The site considered here, on an Aspergillaceae ribonuclease H, poses a mixed chemical problem. Its surface is largely greasy and aromatic, with Tyr3, Phe31, Leu32, Leu72, Tyr73, Phe74 and Pro76 close together, yet it also carries the positive charges of Lys4, Arg34 and Arg71, and exposed backbone that can hydrogen bond. A binder must cover the greasy parts while giving the polar groups suitable partners. Everything said here about structure and binding comes from computational prediction, not from measurement, and whether any of these designs really binds is unknown.

The target sequence was: MPYKMEIFTDGGCRNNGQPGATGAAAAVFQFLNRTQTLTRYLSEAESPTSQRAELTGIIIALEEALRKYNRLYFYPYLQVTIYSDSQYAVRCMTVWRATWVQNGWRNSNGDPVANTDLLWEALQLQEEIEKNGVVHYAWIPRTQNTMADAAVNQRLDQRY

The binder was an 84-residue miniprotein, which started as: MLDPSKNQGALYVKDGKVVFDGKRLDQFKLSPVELAERILERAFGPDVKFDLAYDPKTQTVSVELTKKQAKRLFDNFDVILQEL

Predicted complex (target, then binder):
Amino acid sequence: MPYKMEIFTDGGCRNNGQPGATGAAAAVFQFLNRTQTLTRYLSEAESPTSQRAELTGIIIALEEALRKYNRLYFYPYLQVTIYSDSQYAVRCMTVWRATWVQNGWRNSNGDPVANTDLLWEALQLQEEIEKNGVVHYAWIPRTQNTMADAAVNQRLDQRY
Amino acid sequence: MLDPSKNQGALYVKDGKVVFDGKRLDQFKLSPVELAERILERAFGPDVKFDLAYDPKTQTVSVELTKKQAKRLFDNFDVILQEL
Repeated sequence: MPYKMEIFTDGGCRNNGQPGATGAAAAVFQFLNRTQTLTRYLSEAESPTSQRAELTGIIIALEEALRKYNRLYFYPYLQVTIYSDSQYAVRCMTVWRATWVQNGWRNSNGDPVANTDLLWEALQLQEEIEKNGVVHYAWIPRTQNTMADAAVNQRLDQRY
Repeated sequence: MLDPSKNQGALYVKDGKVVFDGKRLDQFKLSPVELAERILERAFGPDVKFDLAYDPKTQTVSVELTKKQAKRLFDNFDVILQEL
């Protein structure tokens, strides 16, 4: 019987595209017995964008899913579902292997794909999980992602 | 079919003991004591014995675990619940 992890992710950025931008990312694990929220702040020094914050939320989810899986007493087949309200992030994660790996990481305009550092990190984590599992990405409307959205805003208000 | 909202808070620490809340686990077809025994056996194997205390007023089962045992139980609780 597969073990299922359902994880809601979000990211946000204040002053996006401007000097002084700050960001935050969140991953919310929905367990049968509890909800667990993880957040990460993206400081001005990291030059965050909303896209980078959204991808960071996915990275938090993948990292923690793998860490939790490695702590289990027994290792069932793992099914990770990551929910995001970012069409950008979902598209990145659902087409990266078939498209960007094959074309040298170029977008449809022929320019280098943005955020390849984060995308590569997410790829490595997903491949580790998929040694005995599968990762699915699902787009959801923001109205269905309220806990992750609140966690992002809360972390942004914290400013560290 | 399991309802995640019903299981919230089903496992917690109180007064130095790990507590199984039978009311939050009643969607399983086992008594609170049988459920706690099955969960503990799955987490620690059949050779580890536990002294369980059942409170019928609250429908809770309490057990003394070491910190290492409690961490292992909490780390595995979700996957064990999904197997039931």

In the starting model, the binder's third helix did most of the work. Its Asn76, Asp78 and Gln82 combined side-chain contact with hydrogen bonds, while Val79, Ile80 and Glu83 lay against target Phe74. An N-terminal loop, residues 2 to 9, ran along target Leu32, Asn33 and Arg34. Each design below was compared with the running best, which at first was this starting binder.

The first design carried N76E and D78E, both in helix 3. Asn76 touched target Leu72 and its side chain hydrogen bonded to the backbone of Tyr73; Asp78 met Tyr3 and Phe31 and hydrogen bonded to Tyr3 and to the backbone of Leu32. For the binder carrying N76E and D78E, the predicted association with the target was strongly disfavored relative to the running best, which stayed as it was. The model gave no dependable placement for either glutamate. Longer, charged side chains probably could not replace such closely fitted ones, though the pair does not show which edit mattered more.

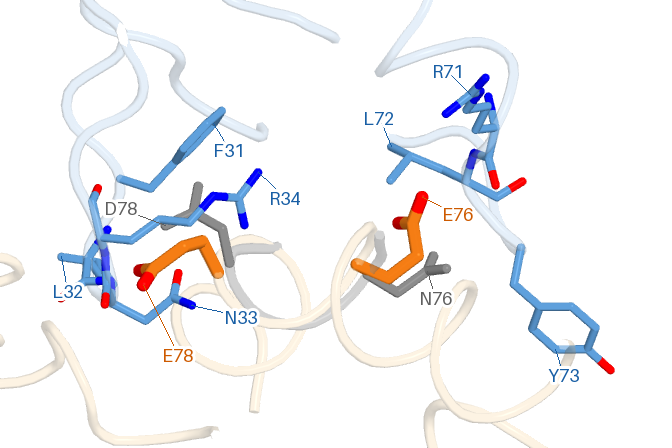
N76E and D78E laid onto the earlier design's pose, near target Phe31, Leu32, Asn33, Arg34, Arg71, Leu72 and Tyr73, with old side chains gray, new ones orange and target residues blue. These views use one predicted model apiece and draw its polar contacts as dashes; the description keeps to bonds found in a majority of the models.

The next design carried V79A, in the middle of helix 3, where Val79 touched target Tyr3 and Phe74. In silico, the V79A variant's predicted affinity improved greatly over the running best, and the edit was carried forward. Ala79 kept both contacts and added Leu72. Elsewhere, binder Asp78 gained a salt bridge with target Arg34, and the backbone of binder Ala10 a hydrogen bond to Asn33, while Leu2, Pro4 and Asn7 let go of Leu32. A likely reason is that the smaller side chain let the helix settle better against the target.

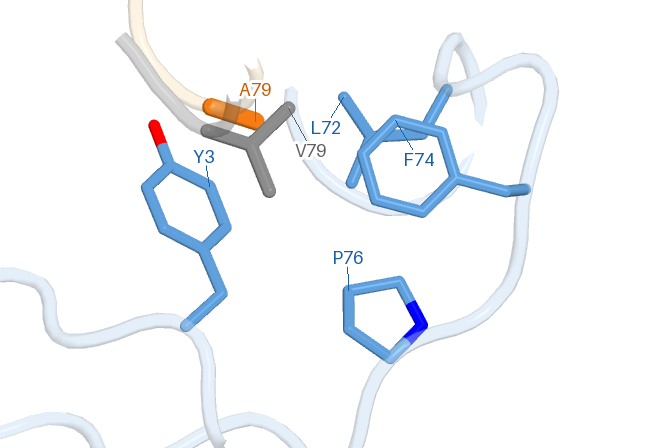
V79A beside target Tyr3, Leu72, Phe74 and Pro76.

Then came N76P with D78Y. In the running best, Asn76 touched Leu72 and Tyr73 and kept its hydrogen bond to the Tyr73 backbone, while Asp78 lay on Phe31 and paired with Arg34. After N76P and D78Y, the binder was predicted to hold on to the target far more loosely than the running best did, so neither edit was kept. No reliable position emerged for the new residues. Proline tends to disrupt a helix, and tyrosine has no negative charge to offer Arg34; either could have contributed.

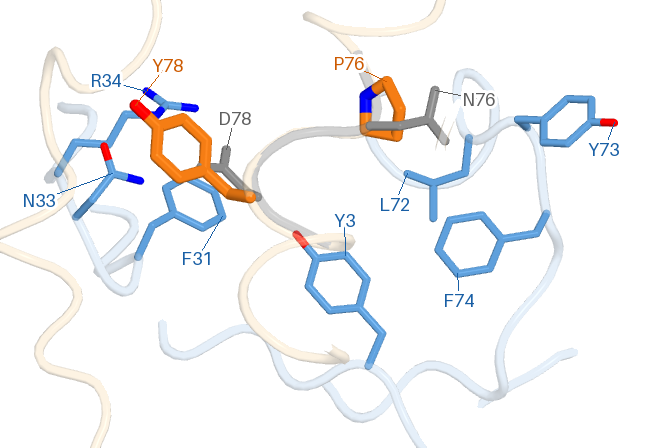
N76P and D78Y laid onto the earlier design's pose, near target Tyr3, Phe31, Asn33, Arg34, Leu72, Tyr73 and Phe74.

The following design combined N76S, D78N and Q82V. Asn76 and Asp78 had the roles just described, and Gln82 touched Tyr3, Lys4 and Leu32 while its side chain hydrogen bonded to the backbone of Lys4. For the binder carrying N76S, D78N and Q82V, the predicted association was strongly disfavored relative to the running best, which stood unchanged. None of the three replacements could be placed with confidence. Together they removed a negative charge and reduced the polar reach of the helix, a plausible cause, but the blame cannot be divided among them.

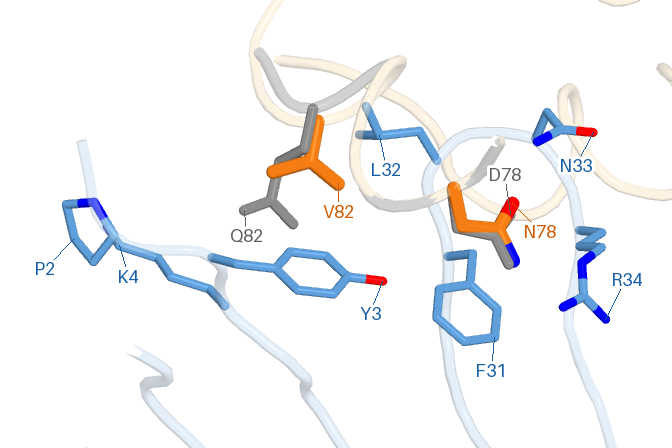
D78N and Q82V laid onto the earlier design's pose, near target Pro2, Tyr3, Lys4, Phe31, Leu32, Asn33 and Arg34.

Next were G9A in the N-terminal loop and L25I in helix 1. Gly9 only grazed Asn33 and Arg34, and Leu25 made similarly slight contact with Asn33. In silico, the predicted affinity of the variant with G9A and L25I declined relative to the running best, and both edits were dropped. Ala9 had no lasting contact, and Ile25 still only brushed Asn33. Nearby, Gln8 lost Arg34, Ala10 lost its backbone hydrogen bond to Asn33, and Gln82 lost Leu32. The added bulk at position 9 may have shifted the loop, but the edits were not separated.

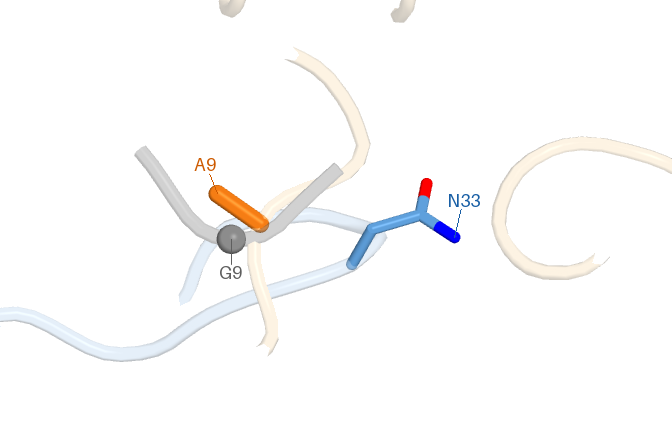
G9A beside target Asn33.

Q82E followed, alone. It replaced the neutral amide of Gln82, with its contacts to Tyr3, Lys4 and Leu32 and its hydrogen bond to the Lys4 backbone, with an acid of nearly the same size. After Q82E, the binder was predicted to hold on to the target far more loosely than the running best did, and the glutamine stayed. The glutamate had no trustworthy pose. Since size hardly changed, the negative charge was probably the problem, even with the positive Lys4 nearby.

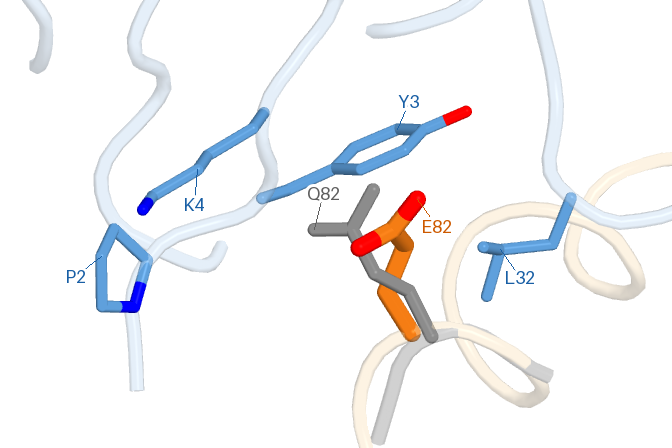
Q82E beside target Pro2, Tyr3, Lys4 and Leu32.

In the next design, R72F put an aromatic ring in helix 3 where Arg72 had lain against target Tyr73. For the binder carrying R72F, the predicted association was strongly disfavored relative to the running best, and Arg72 was retained. Phe72 still lay against Tyr73, so the contacts do not explain the result. They do show that a ring placed against another ring is no guarantee of a gain.

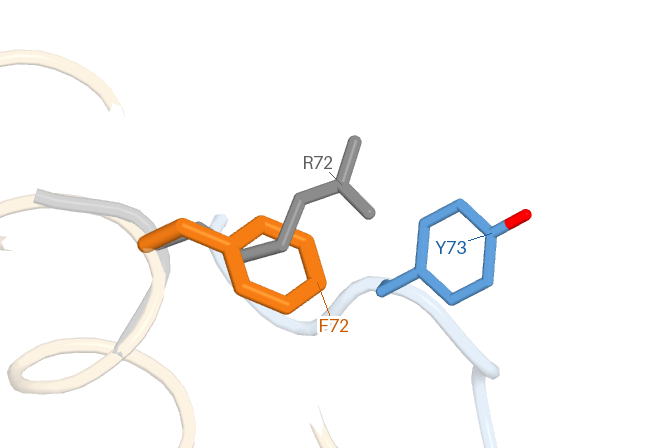
R72F beside target Tyr73.

K6L and Q8S then changed the N-terminal loop. Lys6 sat near target Arg71, positive beside positive, and Gln8 touched Arg34. In silico, the predicted affinity of the variant with K6L and Q8S improved over the running best, and both edits were carried forward. Leu6 made no stable contact, while Ser8 kept touching Arg34. Relief of the repulsion around Arg71 may have helped, but the edits came together and neither can be credited alone.

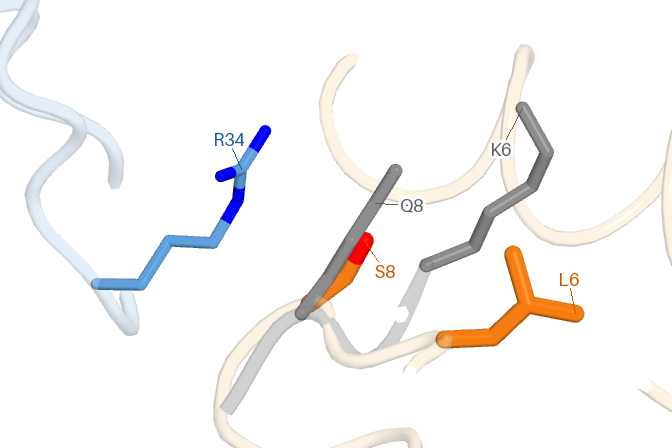
K6L and Q8S near target Arg34.

Another loop design carried L2I, P4L and N7K. In the running best, none of these three residues had a lasting contact with the target. After L2I, P4L and N7K, the binder was predicted to hold on to the target more loosely than the running best did, so none was kept. Ile2 now touched Arg155, and Leu4 and Lys7 came slightly near Thr37 and Thr35. These new contacts do not account for the decline. They lay outside the main patch, and extra contact there evidently brought no predicted benefit.

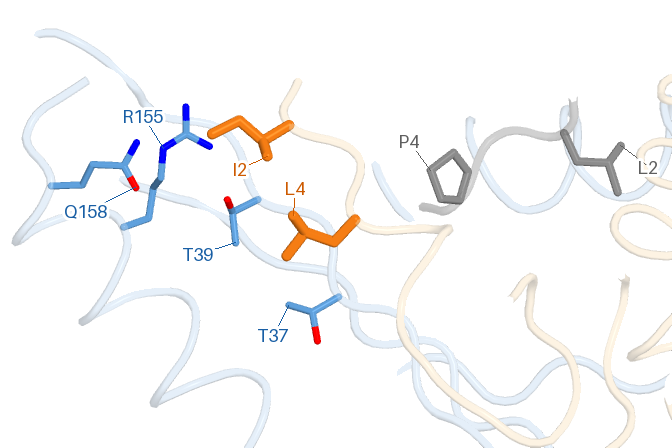
L2I and P4L, with the old binder laid onto the new pose, near target Thr37, Thr39, Arg155 and Gln158.

L2I and N7K appeared again, this time with E83M near the end of helix 3. Leu2 and Asn7 still had no lasting contact, and Glu83 lay against Phe74. For the binder carrying L2I, N7K and E83M, the predicted association was favored over the running best, and all three edits were carried forward. Met83 touched Tyr3, Phe74 and Pro76, while Ile2 and Lys7 touched nothing steadily. Ser8 gained a hydrogen bond to Arg34, and Arg42 lost one to Tyr73. A greasy, flexible methionine suits this greasy corner better than an acid, a likely but not isolated reason.

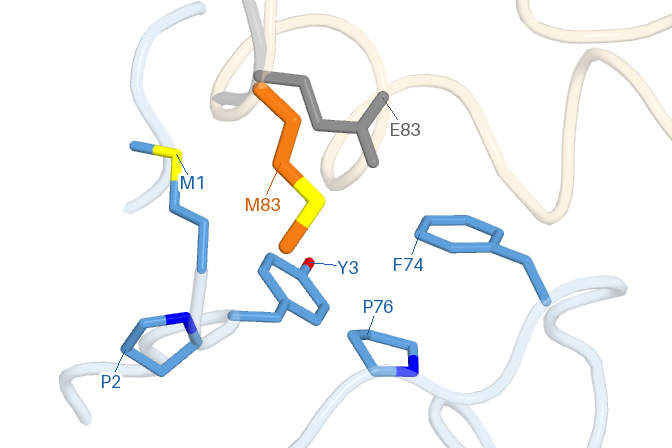
E83M beside target Met1, Pro2, Tyr3, Phe74 and Pro76.

Position 82 was edited again, with Q82D. Gln82 still touched Tyr3, Lys4 and Leu32 and held the Lys4 backbone. In silico, the Q82D variant's predicted affinity declined sharply relative to the running best, which kept its glutamine. The aspartate could not be placed reliably. It is both shorter and charged, and either difference could cost the glutamine's polar contact.

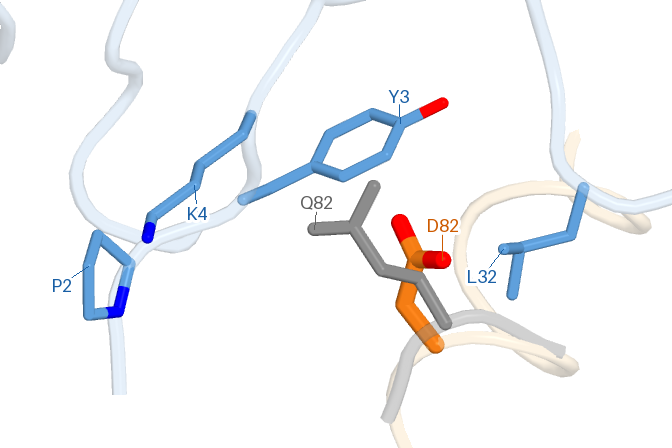
Q82D laid onto the earlier design's pose, near target Pro2, Tyr3, Lys4 and Leu32.

N76V then tested position 76 alone, where Asn76 touched Leu72 and Tyr73 and hydrogen bonded to the Tyr73 backbone. After N76V, the binder was predicted to hold on to the target far more loosely than the running best did, and the edit was dropped. Val76 had no clear pose. Valine's side chain cannot hydrogen bond, so greasy neighbors were probably not enough to make up for the lost polar contact.

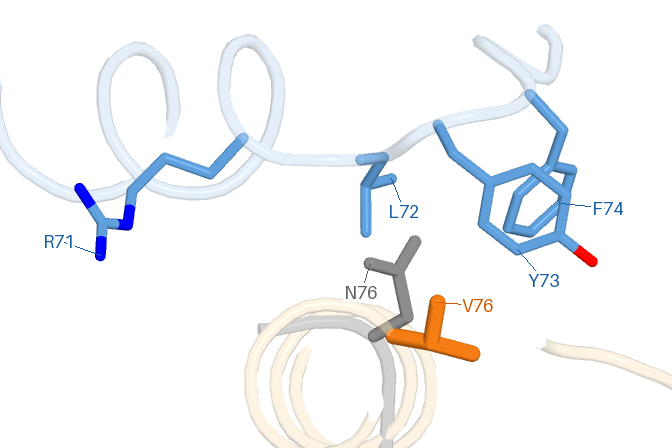
N76V laid onto the earlier design's pose, near target Arg71, Leu72, Tyr73 and Phe74.

The next pair was R24I, in helix 1, and A79N, in helix 3. The backbone of residue 24 hydrogen bonded to Asn33, and Ala79 touched Tyr3, Leu72 and Phe74. For the binder carrying R24I and A79N, the predicted association was strongly disfavored relative to the running best, so neither edit was kept. Both new residues lacked a confident position. A larger, polar asparagine seems ill suited to the greasy spot filled by Ala79, but the share due to R24I is unknown.

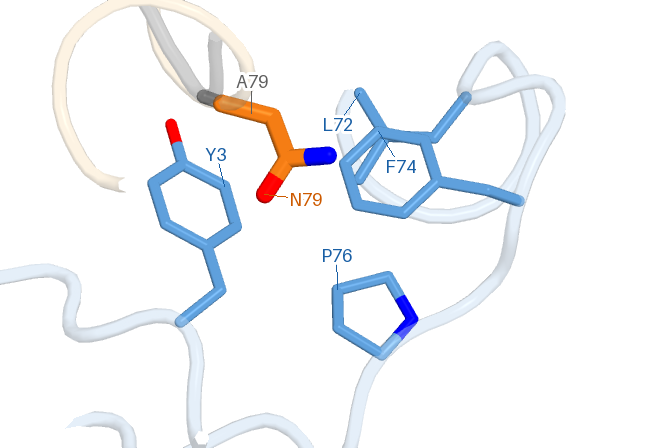
A79N laid onto the earlier design's pose, near target Tyr3, Leu72, Phe74 and Pro76.

K68E reversed a charge in helix 3, at a residue with no lasting target contact. In silico, the K68E variant's predicted affinity was on par with the running best, which was left unchanged. Glu68 touched nothing steadily either, consistent with a position too remote to matter much.

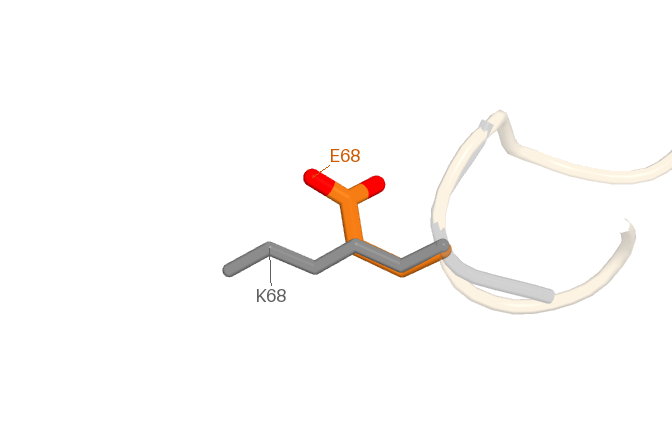
K68E, with no target residue close enough to be drawn.

P4L returned by itself, in a loop position where Pro4 had no lasting contact. After P4L, the binder was predicted to hold on to the target far more loosely than the running best did, and Pro4 stayed. Leu4 came only slightly near Thr37, while Ser8 lost its hydrogen bond to Arg34 and Gln82 lost Leu32. Proline is rigid, so replacing it may have loosened the loop and disturbed its neighbors.

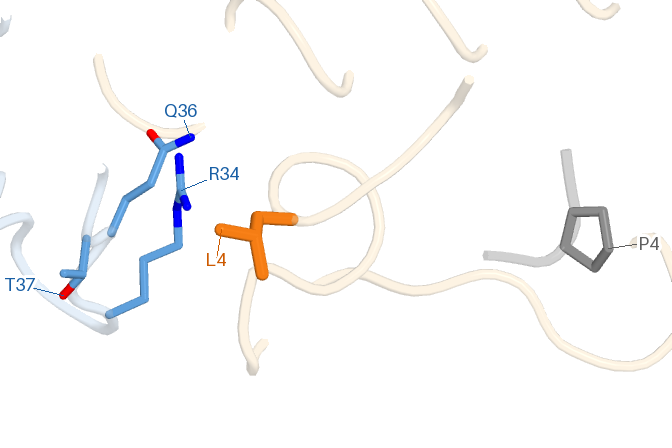
P4L, with the old binder laid onto the new pose, near target Arg34, Gln36 and Thr37.

K71I replaced Lys71 in helix 3, which sat near target Arg71 with the same charge. For the binder carrying K71I, the predicted association was on par with the running best, which was not replaced. Ile71 made no steady contact. Removing the like charge may have been offset by the loss of a soluble side chain, though the contacts cannot settle this.

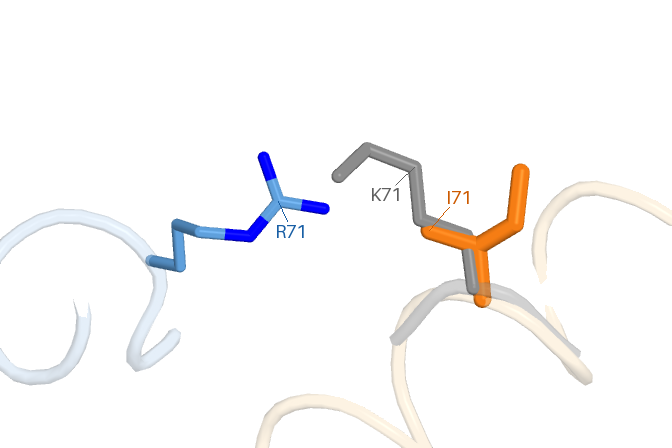
K71I beside target Arg71.

The overall best was therefore the design with L2I, K6L, N7K, Q8S, V79A and E83M, predicted to bind far better than the starting binder: MIDPSLKSGALYVKDGKVVFDGKRLDQFKLSPVELAERILERAFGPDVKFDLAYDPKTQTVSVELTKKQAKRLFDNFDAILQML

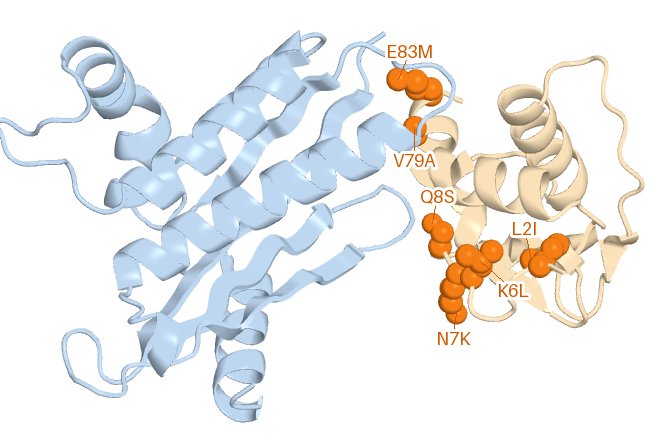
The whole final complex, with the target pale blue, the binder pale orange and the side chains that differ from the start shown as orange spheres.

The predictions favor a binder whose third helix meets this target with a precise mix of small, polar and greasy side chains. Position 76 wants asparagine, for its hydrogen bond to the Tyr73 backbone; valine alone failed to replace it in the model, as did glutamate, proline and serine in combinations. Position 82 wants the neutral amide of glutamine, and both acids fared far worse there. Position 79 favors small alanine over valine, and probably over asparagine. Aspartate at 78 suits Arg34, although its replacements were always tested alongside changes at 76. Arginine is favored over phenylalanine at 72, for reasons the contacts leave open. Methionine at 83 probably suits Tyr3, Phe74 and Pro76.

In the loop, the predictions favor keeping Pro4, and perhaps Gly9, while serine at 8 can hydrogen bond to Arg34. Positions 68 and 71 tolerated change without a clear gain. What to avoid is trading a fitted polar contact for mere grease, placing an acid at 82, or reaching for contacts outside the main patch at the expense of the loop.